# Mutating an antibody Fv against a bacterial hemoglobin

The target is a hemoglobin from Pseudomonadota, and the binder is an antibody Fv.

Target sequence: MKFNLPNALALLLFVLGGCATNSSSTVYEQLGGASKVSEIVDNFVWEIEYDEQILPYFEGANIDRFKQKLSEQICVVTNGPCEYTGDTMQQVHTGMNITEHHFNRTVDLLINAMNKANVPHPLQNKVLKGLAPTRKDMLYL

Starting design: VH: QVKLQQSGAEFVKAGASVKLSCKTSGYNLKPFLLHWVKQSPGQGLEWIGEITELFRKINYNQKFKGKATLTVDKSSSTAYMHLNSLTSEDSAVYYCTSIRRDSASWGQGTTVTVSS VL: DIELTQSPLSLPVSLGDQASISCTSSQSLLEGDPPPFRHWYLQKPGQSPKLLIYTVSDRASGVPDRFSGSGSGTDFTLKISRVEAADLGIYFCSQLAMYRLTFGGGTKLEIK

Predicted structure:
């Protein structure tokens, strides 16, 4: 179901007259909320740790901060109740010289992480779609 | 292709300590995960532990907890294993290795010989 | 305790024979843990182990196609379709899980 901002305002006025709880209103809720996002992020970090090509990008990184900021980002792009408090994707990735090959490999590691968390493929695709706009802010900076 | 260069053979008396080194170089100049492995004469490979500096984790095989201490000096790209209170059962070849999803690199091994 | 049971421990062959070595892991996956990586190595006399097969079935660079790996569940197998003299030595399997590396007991491949 597509949902845009003008329709959201109309729906808010309509909902005032008869609220019903919808158990699958956001992708974040459909994923399993904070617990599932944390599992995905933990699995993703493990995938990176054992990947010889991607791990070097994390030299000197604060992993706990990375996990927190990625959890926030996934929450935001899946319409969860979170606020992203990190630097912009361009600021984070400037000077990393991330190639298209390494970007695609990193996406594969995230897919592996979601598979290991038993995230259904339709929901994985929605997460990836939400993250897709960041591609240009990561490549060749 | 990570290269792992280990320190030379050690001949030590029972009760002493030894510190083994493993210097890393190559395409991945600072491998962030290293394992240490023991190979006793006529026996298989026994995992001692792993150290990952990026994630600030050191995981030991419970059998070697208290026997082995793993450290890394990032400035020299060198990992260390300290073995204490040596006995003849500690006589073995010790390897450092970087085993990942799709690769594995092994040092040449360091022979430790413990005499009574 | 995690065990990796490797069999056979000794495998005498004639050159040109097929050889098969198996490993069975005792560990079920822990809740939330990623699946383990399962590898095969060859250790020739006086040398360090060298990677042959990674992630059950993928050959490492430079490994001939007479080496193949397969597996399902907790079991995985290394096969050599035609043994050559260069293949002699001790074979090890490994399982790399989050925070734990385990090796099989080894299989000595030797001439009858």
């Amino acid at each position: 179901m597509k949902f845009n901002l003008p329709n959201a305002l109309a729906l808010l006025l309509f909902v005032l007259g008869g609220c019903a709880t919808n158990s699958s209103s956001t992708v974040y809720e459909q994923l399993g909320g904070a617990s599932k996002v944390s599992e995905i992020v933990d699995n993703f970090v493990w995938e990176i740790e054992y990947d010889e090509q991607i791990l070097p990008y994390f030299e000197g990184a604060n992993i706990d901060r990375f996990k927190q900021k990625l959890s926030e980002q996934i929450c935001v792009v899946t319409n969860g109740p979170c606020e992203y408090t990190g630097d912009t994707m361009q600021q984070v990735h400037t000077g990393m010289n991330i190639t298209e090959h390494h970007f695609n490999r990193t996406v594969d590691l995230l897919i592996n992480a979601m598979n290991k968390a038993n995230v259904p493929h339709p929901l994985q695709n929605k997460v990836l779609k939400g993250l897709a706009p960041t591609r240009k802010d990561m490549l060749y900076l | 292709q990570v290269k792992l260069q280990q320190s030379g053979a050690e001949f030590v008396k029972a009760g002493a300590s030894v510190k083994l080194s493993c210097k890393t170089s190559g395409y991945n100049l600072k491998p962030f995960l290293l394992h240490w492995v023991k190979q006793s004469p006529g026996q298989g490979l026994e995992w001692i532990g792993e150290i990952t500096e990026l994630f600030r984790k050191i995981n030991y095989n419970q059998k070697f907890k208290g026997k082995a201490t793993l450290t890394v000096d990032k400035s020299s790209s060198t990992a260390y294993m300290h073995l204490n209170s040596l006995t003849s059962e500690d006589s073995a070849v010790y390897y450092c290795t970087s085993i990942r999803r799709d690769s594995a690199s092994w040092g040449q091994g360091t022979t430790v010989t413990v005499s009574s | 305790d995690i065990e990796l049971t490797q069999s056979p421990l000794s495998l005498p062959v004639s050159l040109g024979d097929q050889a098969s070595i198996s490993c069975t892991s005792s560990q079920s996956l822990l809740e939330g843990d990623p699946p383990p990586f399962r590898h095969w190595y060859l250790q020739k006399p006086g040398q360090s182990p060298k990677l042959l097969i990674y992630t059950v079935s993928d050959r490492a660079s430079g490994v001939p196609d007479r080496f193949s790996g397969s597996g399902s569940g907790t079991d995985f197998t290394l096969k050599i379709s035609r043994v050559e003299a260069a293949d002699l030595g001790i074979y090890f399997c490994s399982q790399l899980a989050m925070y734990r590396l385990t090796f099989g007991g080894g299989t000595k491949l030797e001439i009858k």

The site is mostly helical. It combines acidic residues (Glu47, Glu49, Asp51, Glu52, Glu59) with aromatic and aliphatic ones (Val45, Trp46, Tyr50, Leu55, Phe58, Ile63), beside a stretch running from Arg105 to Lys116. Numbering is sequential along each chain, not Kabat-style. Every structure and every gain, loss or tie described here is a computational estimate, not a measurement.

## 1. Heavy-chain L33D, light-chain P34T

This mutant ranks worse than the starting design. Heavy-chain Leu33 (CDR-H1) originally rests against target Glu49 and Tyr50, and light-chain Pro34 (CDR-L1) against Trp46 and Lys116. The mutant cannot be placed reliably, so its contacts are unknown, but an aspartate near Glu49 plausibly brings repulsion.

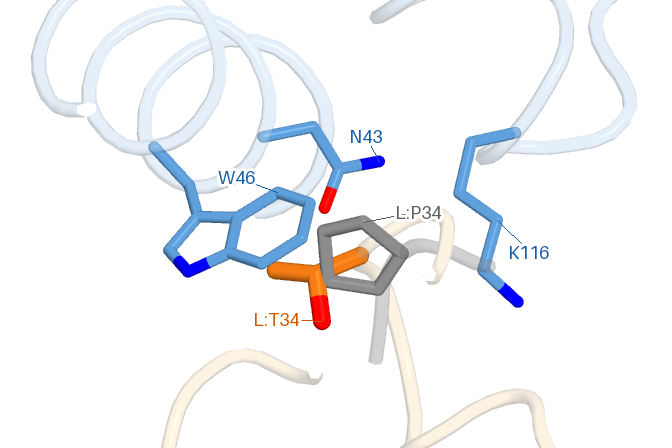
Light-chain P34T near target Asn43, Trp46 and Lys116, with the old side chain gray, the new one orange and target residues blue. In every panel, a dashed line is a polar contact in that particular model; the text follows the consensus of the predictions, so the two can differ.

## 2. Heavy-chain F32K and T52L

The pair scores about level with the starting design. Heavy-chain Leu52 (CDR-H2) trades threonine's hydrogen bond to target Glu49 for packing against Glu49 and Tyr50. In CDR-H1, Lys32 only grazes Glu49, where phenylalanine had no consistent contact. Neither mutation is kept.

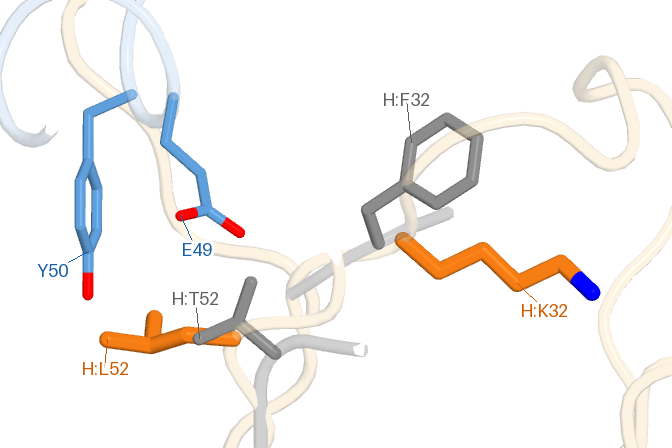
Heavy-chain T52L and F32K by target Glu49 and Tyr50, with the old binder laid onto the new pose.

## 3. Light-chain P35F and M98E

These mutations are predicted to strengthen binding, and the mutant becomes the working design. In CDR-L1, light-chain Pro35 touched target Lys116, whereas Phe35 lies against Arg105, Asp108 and Leu109. In CDR-L3, Glu98 gives up methionine's contact with Trp46. The ring's broader footprint may explain the gain, but the pose also shifts, bringing heavy-chain Leu54 onto target Val45.

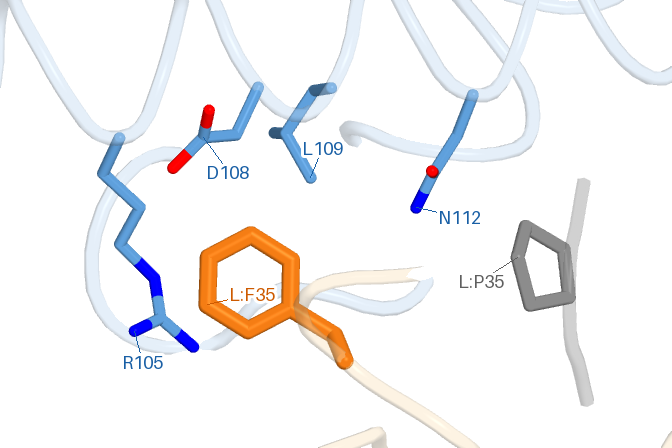
Light-chain P35F by target Arg105, Asp108, Leu109 and Asn112, with the old binder laid onto the new pose.

## 4. Heavy-chain T52N and F55T

The mutant ranks far worse than the working design, and no dependable pose emerges. In CDR-H2, heavy-chain Thr52 sat against target Glu49, and Phe55 covered Asp42 and Val45. A small polar threonine probably cannot replace that ring, though the asparagine may share the blame.

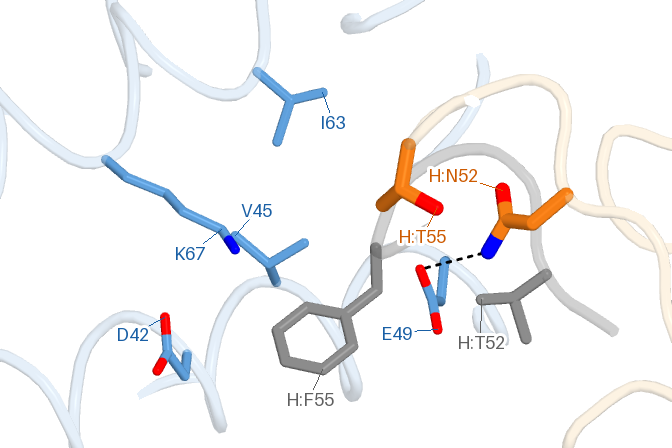
Heavy-chain F55T and T52N near target Asp42, Val45, Glu49 and Ile63.

## 5. Heavy-chain L54R, F55V and R100I

This combination scores far below the working design, with its placement uncertain. Heavy-chain Leu54 contacted target Val45, Glu49 and Ile63, alongside Phe55. Arg100 (CDR-H3) hydrogen-bonded to the Glu49 backbone and leaned on Tyr50 and Glu52. Putting charge on a hydrophobic patch, shrinking the ring and removing a cation near acids could each hurt.

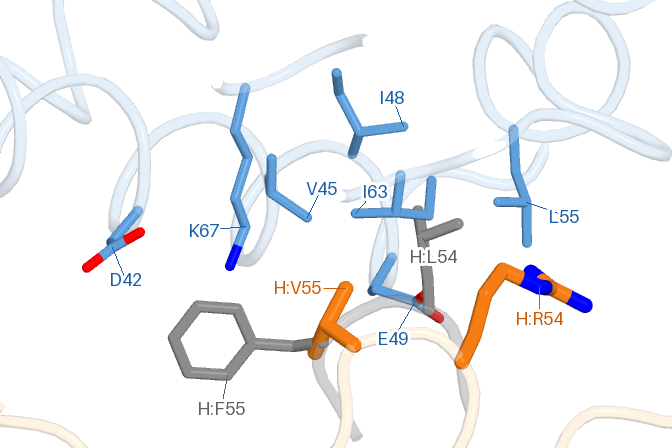
Heavy-chain L54R and F55V near target Val45, Glu49, Leu55 and Ile63.

## 6. Heavy-chain K57R and D102S

The mutant ranks better, and both mutations are carried forward. Heavy-chain Arg57 (CDR-H2) forms a salt bridge with target Glu49, where lysine had no lasting contact. In CDR-H3, Asp102 bonded to Gln53 and paired with Arg105, but sat near the like-charged Glu52. Ser102 instead hydrogen-bonds to Glu52. Both changes appear to suit the acidic surface.

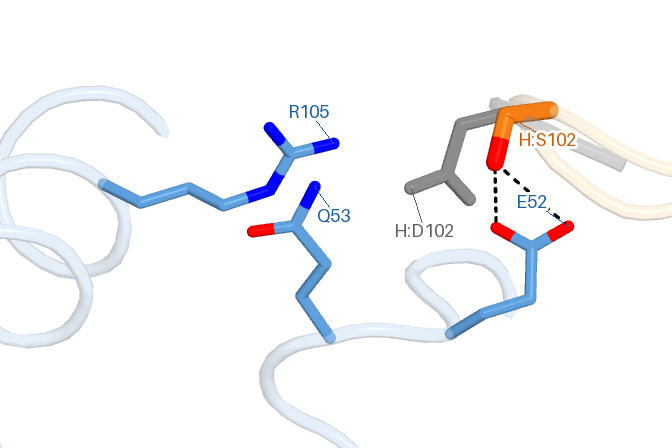
Heavy-chain D102S by target Glu52, Gln53 and Arg105.

## 7. Heavy-chain P31L and T52L

Predicted binding strengthens, making this the working design. Heavy-chain Leu31 (CDR-H1) meets target Glu59, where proline met Leu55. Leu52 loses the hydrogen bond to Glu49 but stays against it and reaches Leu55, as Phe55 now does too. Fuller burial of Leu55 may help. Since T52L was also in the neutral mutant 2, any benefit may depend on its partner mutation or the pose.

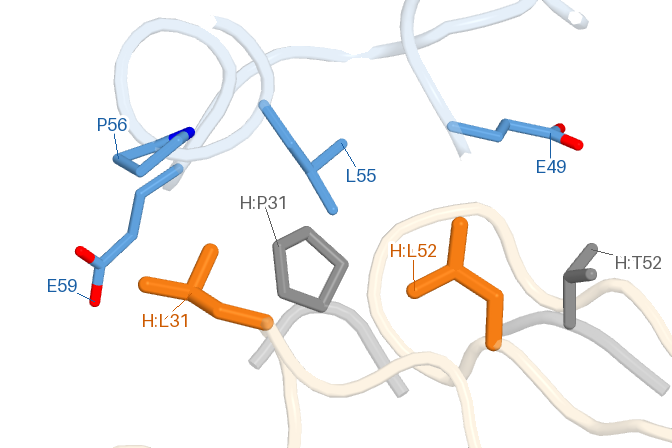
Heavy-chain T52L and P31L by target Glu49, Leu55, Pro56 and Glu59.

## 8. Heavy-chain R57P and R101S, light-chain G32F

Together these are predicted to weaken binding greatly. Heavy-chain Pro57 loses the salt bridge to target Glu49. Ser101 (CDR-H3) still hydrogen-bonds to Tyr50 and Glu52, but lacks arginine's bridges to Glu47 and Asp51. Light-chain Phe32 (CDR-L1) reaches Ile111 and Asn115, where glycine only brushed Asn112. The lost charge pairing probably outweighs those additions.

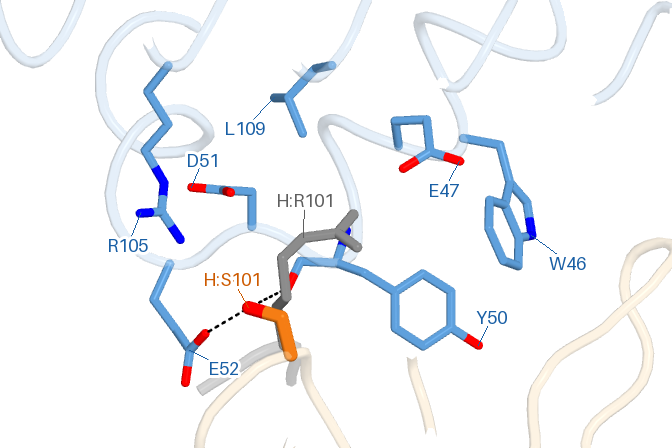
Heavy-chain R101S by target Glu47, Tyr50, Asp51, Glu52 and Arg105.

## 9. Heavy-chain S102K, light-chain P34E

The mutant scores far below the working design. Heavy-chain Lys102 keeps the backbone hydrogen bond to target Glu52 but places a positive charge near Arg105. Light-chain Glu34 puts a negative charge beside Asp108, which proline simply touched. Repulsion at either spot is a likely cause.

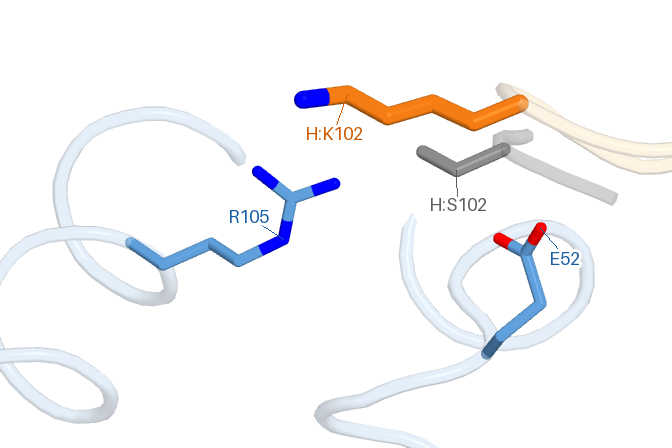
Heavy-chain S102K by target Glu52 and Arg105.

## 10. Heavy-chain L52V, L54I and R101V

This set ranks far worse. Heavy-chain Val52 retains target Glu49 but no longer reaches Leu55. Ile54 only skims Phe58 and Ile63, whereas leucine nestled against Leu55, Phe58 and Glu59. Val101 holds onto Tyr50 but forfeits the salt bridges to Glu47 and Asp51. Thinner packing and lost charge pairing may both contribute.

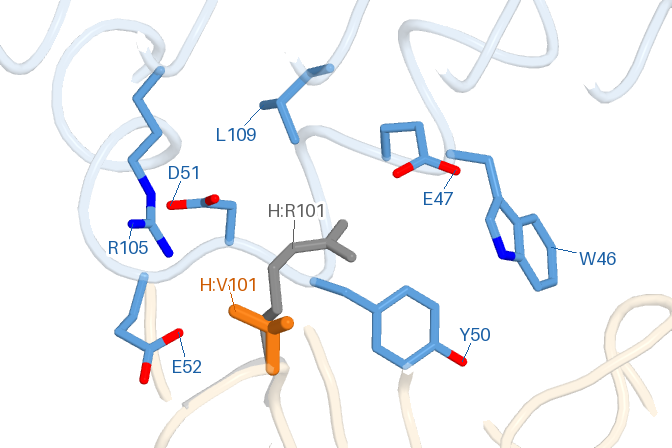
Heavy-chain R101V by target Glu47, Tyr50, Asp51 and Glu52.

## 11. Heavy-chain F55I, light-chain L96Y

A large weakening of binding is predicted. Heavy-chain Ile55 keeps target Val45 and Ile63 but loses the ring's contacts with Glu49, Leu55 and Phe58. Light-chain Tyr96 (CDR-L3) touches Trp46 and Tyr50, as leucine did. The smaller footprint at heavy-chain position 55 is the more visible explanation, though crowding by tyrosine remains possible.

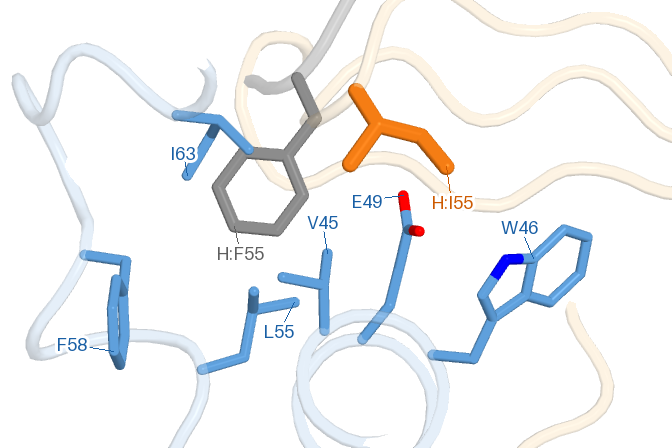
Heavy-chain F55I by target Val45, Glu49, Leu55, Phe58 and Ile63.

## 12. Heavy-chain L33V, light-chain F37M and L96V

The mutant scores above the working design and replaces it. Heavy-chain Val33 and light-chain Met37 (CDR-L1) and Val96 all touch target Tyr50, like their predecessors, while Val96 lets go of Trp46. The contacts do not explain the gain. Smaller nonpolar side chains may simply fit around Tyr50 more comfortably.

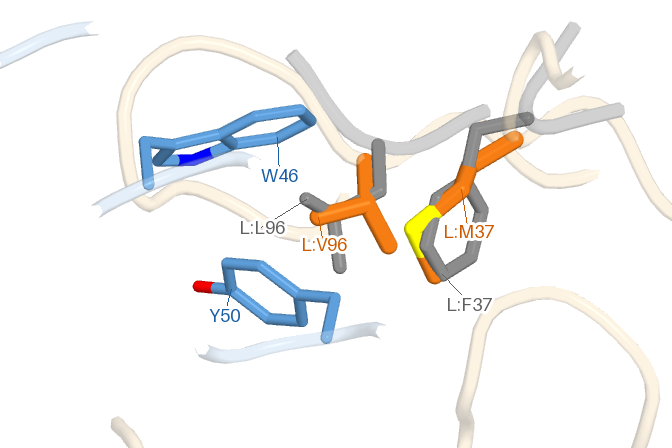
Light-chain L96V and F37M by target Trp46 and Tyr50.

## 13. Light-chain D33N and P34W

Predicted binding is essentially unchanged, so neither mutation is adopted. In CDR-L1, light-chain Asn33 hydrogen-bonds to target Asn115 instead of Asn112. Trp34 spreads over Asp108 and Ile111 and bonds to Asn112 through its backbone, where proline hardly made contact. However, light-chain Phe35 loses target Leu109, perhaps cancelling the benefit.

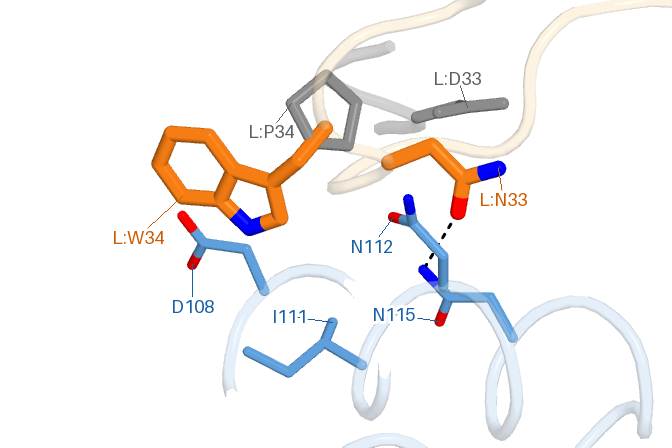
Light-chain P34W and D33N by target Asp108, Ile111, Asn112 and Asn115.

## 14. Heavy-chain R57Y and S102N

This mutant ranks worse than the working design. Heavy-chain Tyr57 still lies against target Glu49 but cannot form arginine's salt bridge. Asn102 keeps the backbone bond to Glu52 and adds a hydrogen bond to Arg105, which apparently does not compensate.

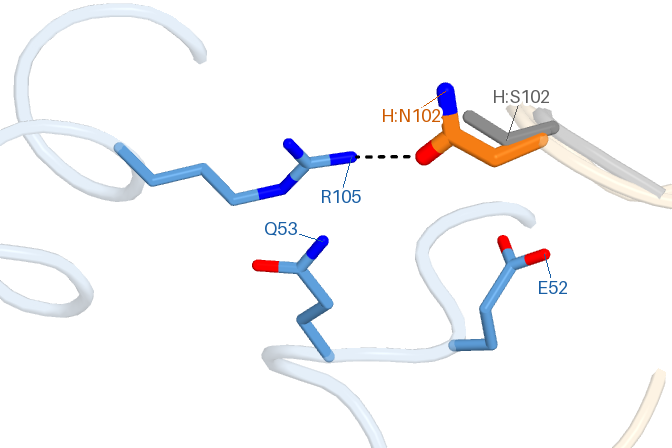
Heavy-chain S102N by target Glu52, Gln53 and Arg105.

## The final design and what the target wants

Mutant 12 is the best overall, ranking far better than the starting design, with a confidently predicted interface. It carries heavy-chain P31L, L33V, T52L, K57R and D102S, and light-chain P35F, F37M, L96V and M98E.

Final design: VH: QVKLQQSGAEFVKAGASVKLSCKTSGYNLKLFVLHWVKQSPGQGLEWIGEILELFRRINYNQKFKGKATLTVDKSSSTAYMHLNSLTSEDSAVYYCTSIRRSSASWGQGTTVTVSS VL: DIELTQSPLSLPVSLGDQASISCTSSQSLLEGDPFPMRHWYLQKPGQSPKLLIYTVSDRASGVPDRFSGSGSGTDFTLKISRVEAADLGIYFCSQVAEYRLTFGGGTKLEIK

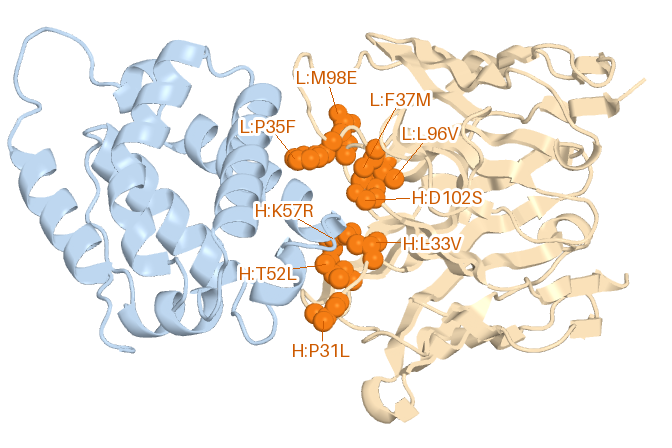
The final complex, with the target pale blue, the binder pale orange and side chains that differ from the start as orange spheres.

Because mutations always came in groups, individual preferences are inferences. The predictions favor heavy-chain Leu52, Leu54 and Phe55 over the target's hydrophobic patch of Val45, Leu55, Phe58 and Ile63. They favor arginines at heavy-chain positions 57 and 101, pairing with target Glu49 and with Glu47 and Asp51, respectively. A small, neutral serine suits heavy-chain position 102, between target Glu52 and Arg105.

Around target Tyr50, modest nonpolar side chains fare best at heavy-chain position 33 and light-chain positions 37 and 96. An aromatic ring at light-chain position 35 covers the surface near target Leu109.

The predictions argue against shrinking heavy-chain Phe55, replacing either salt-bridging arginine, or introducing like charges beside target Glu49, Arg105 or Asp108.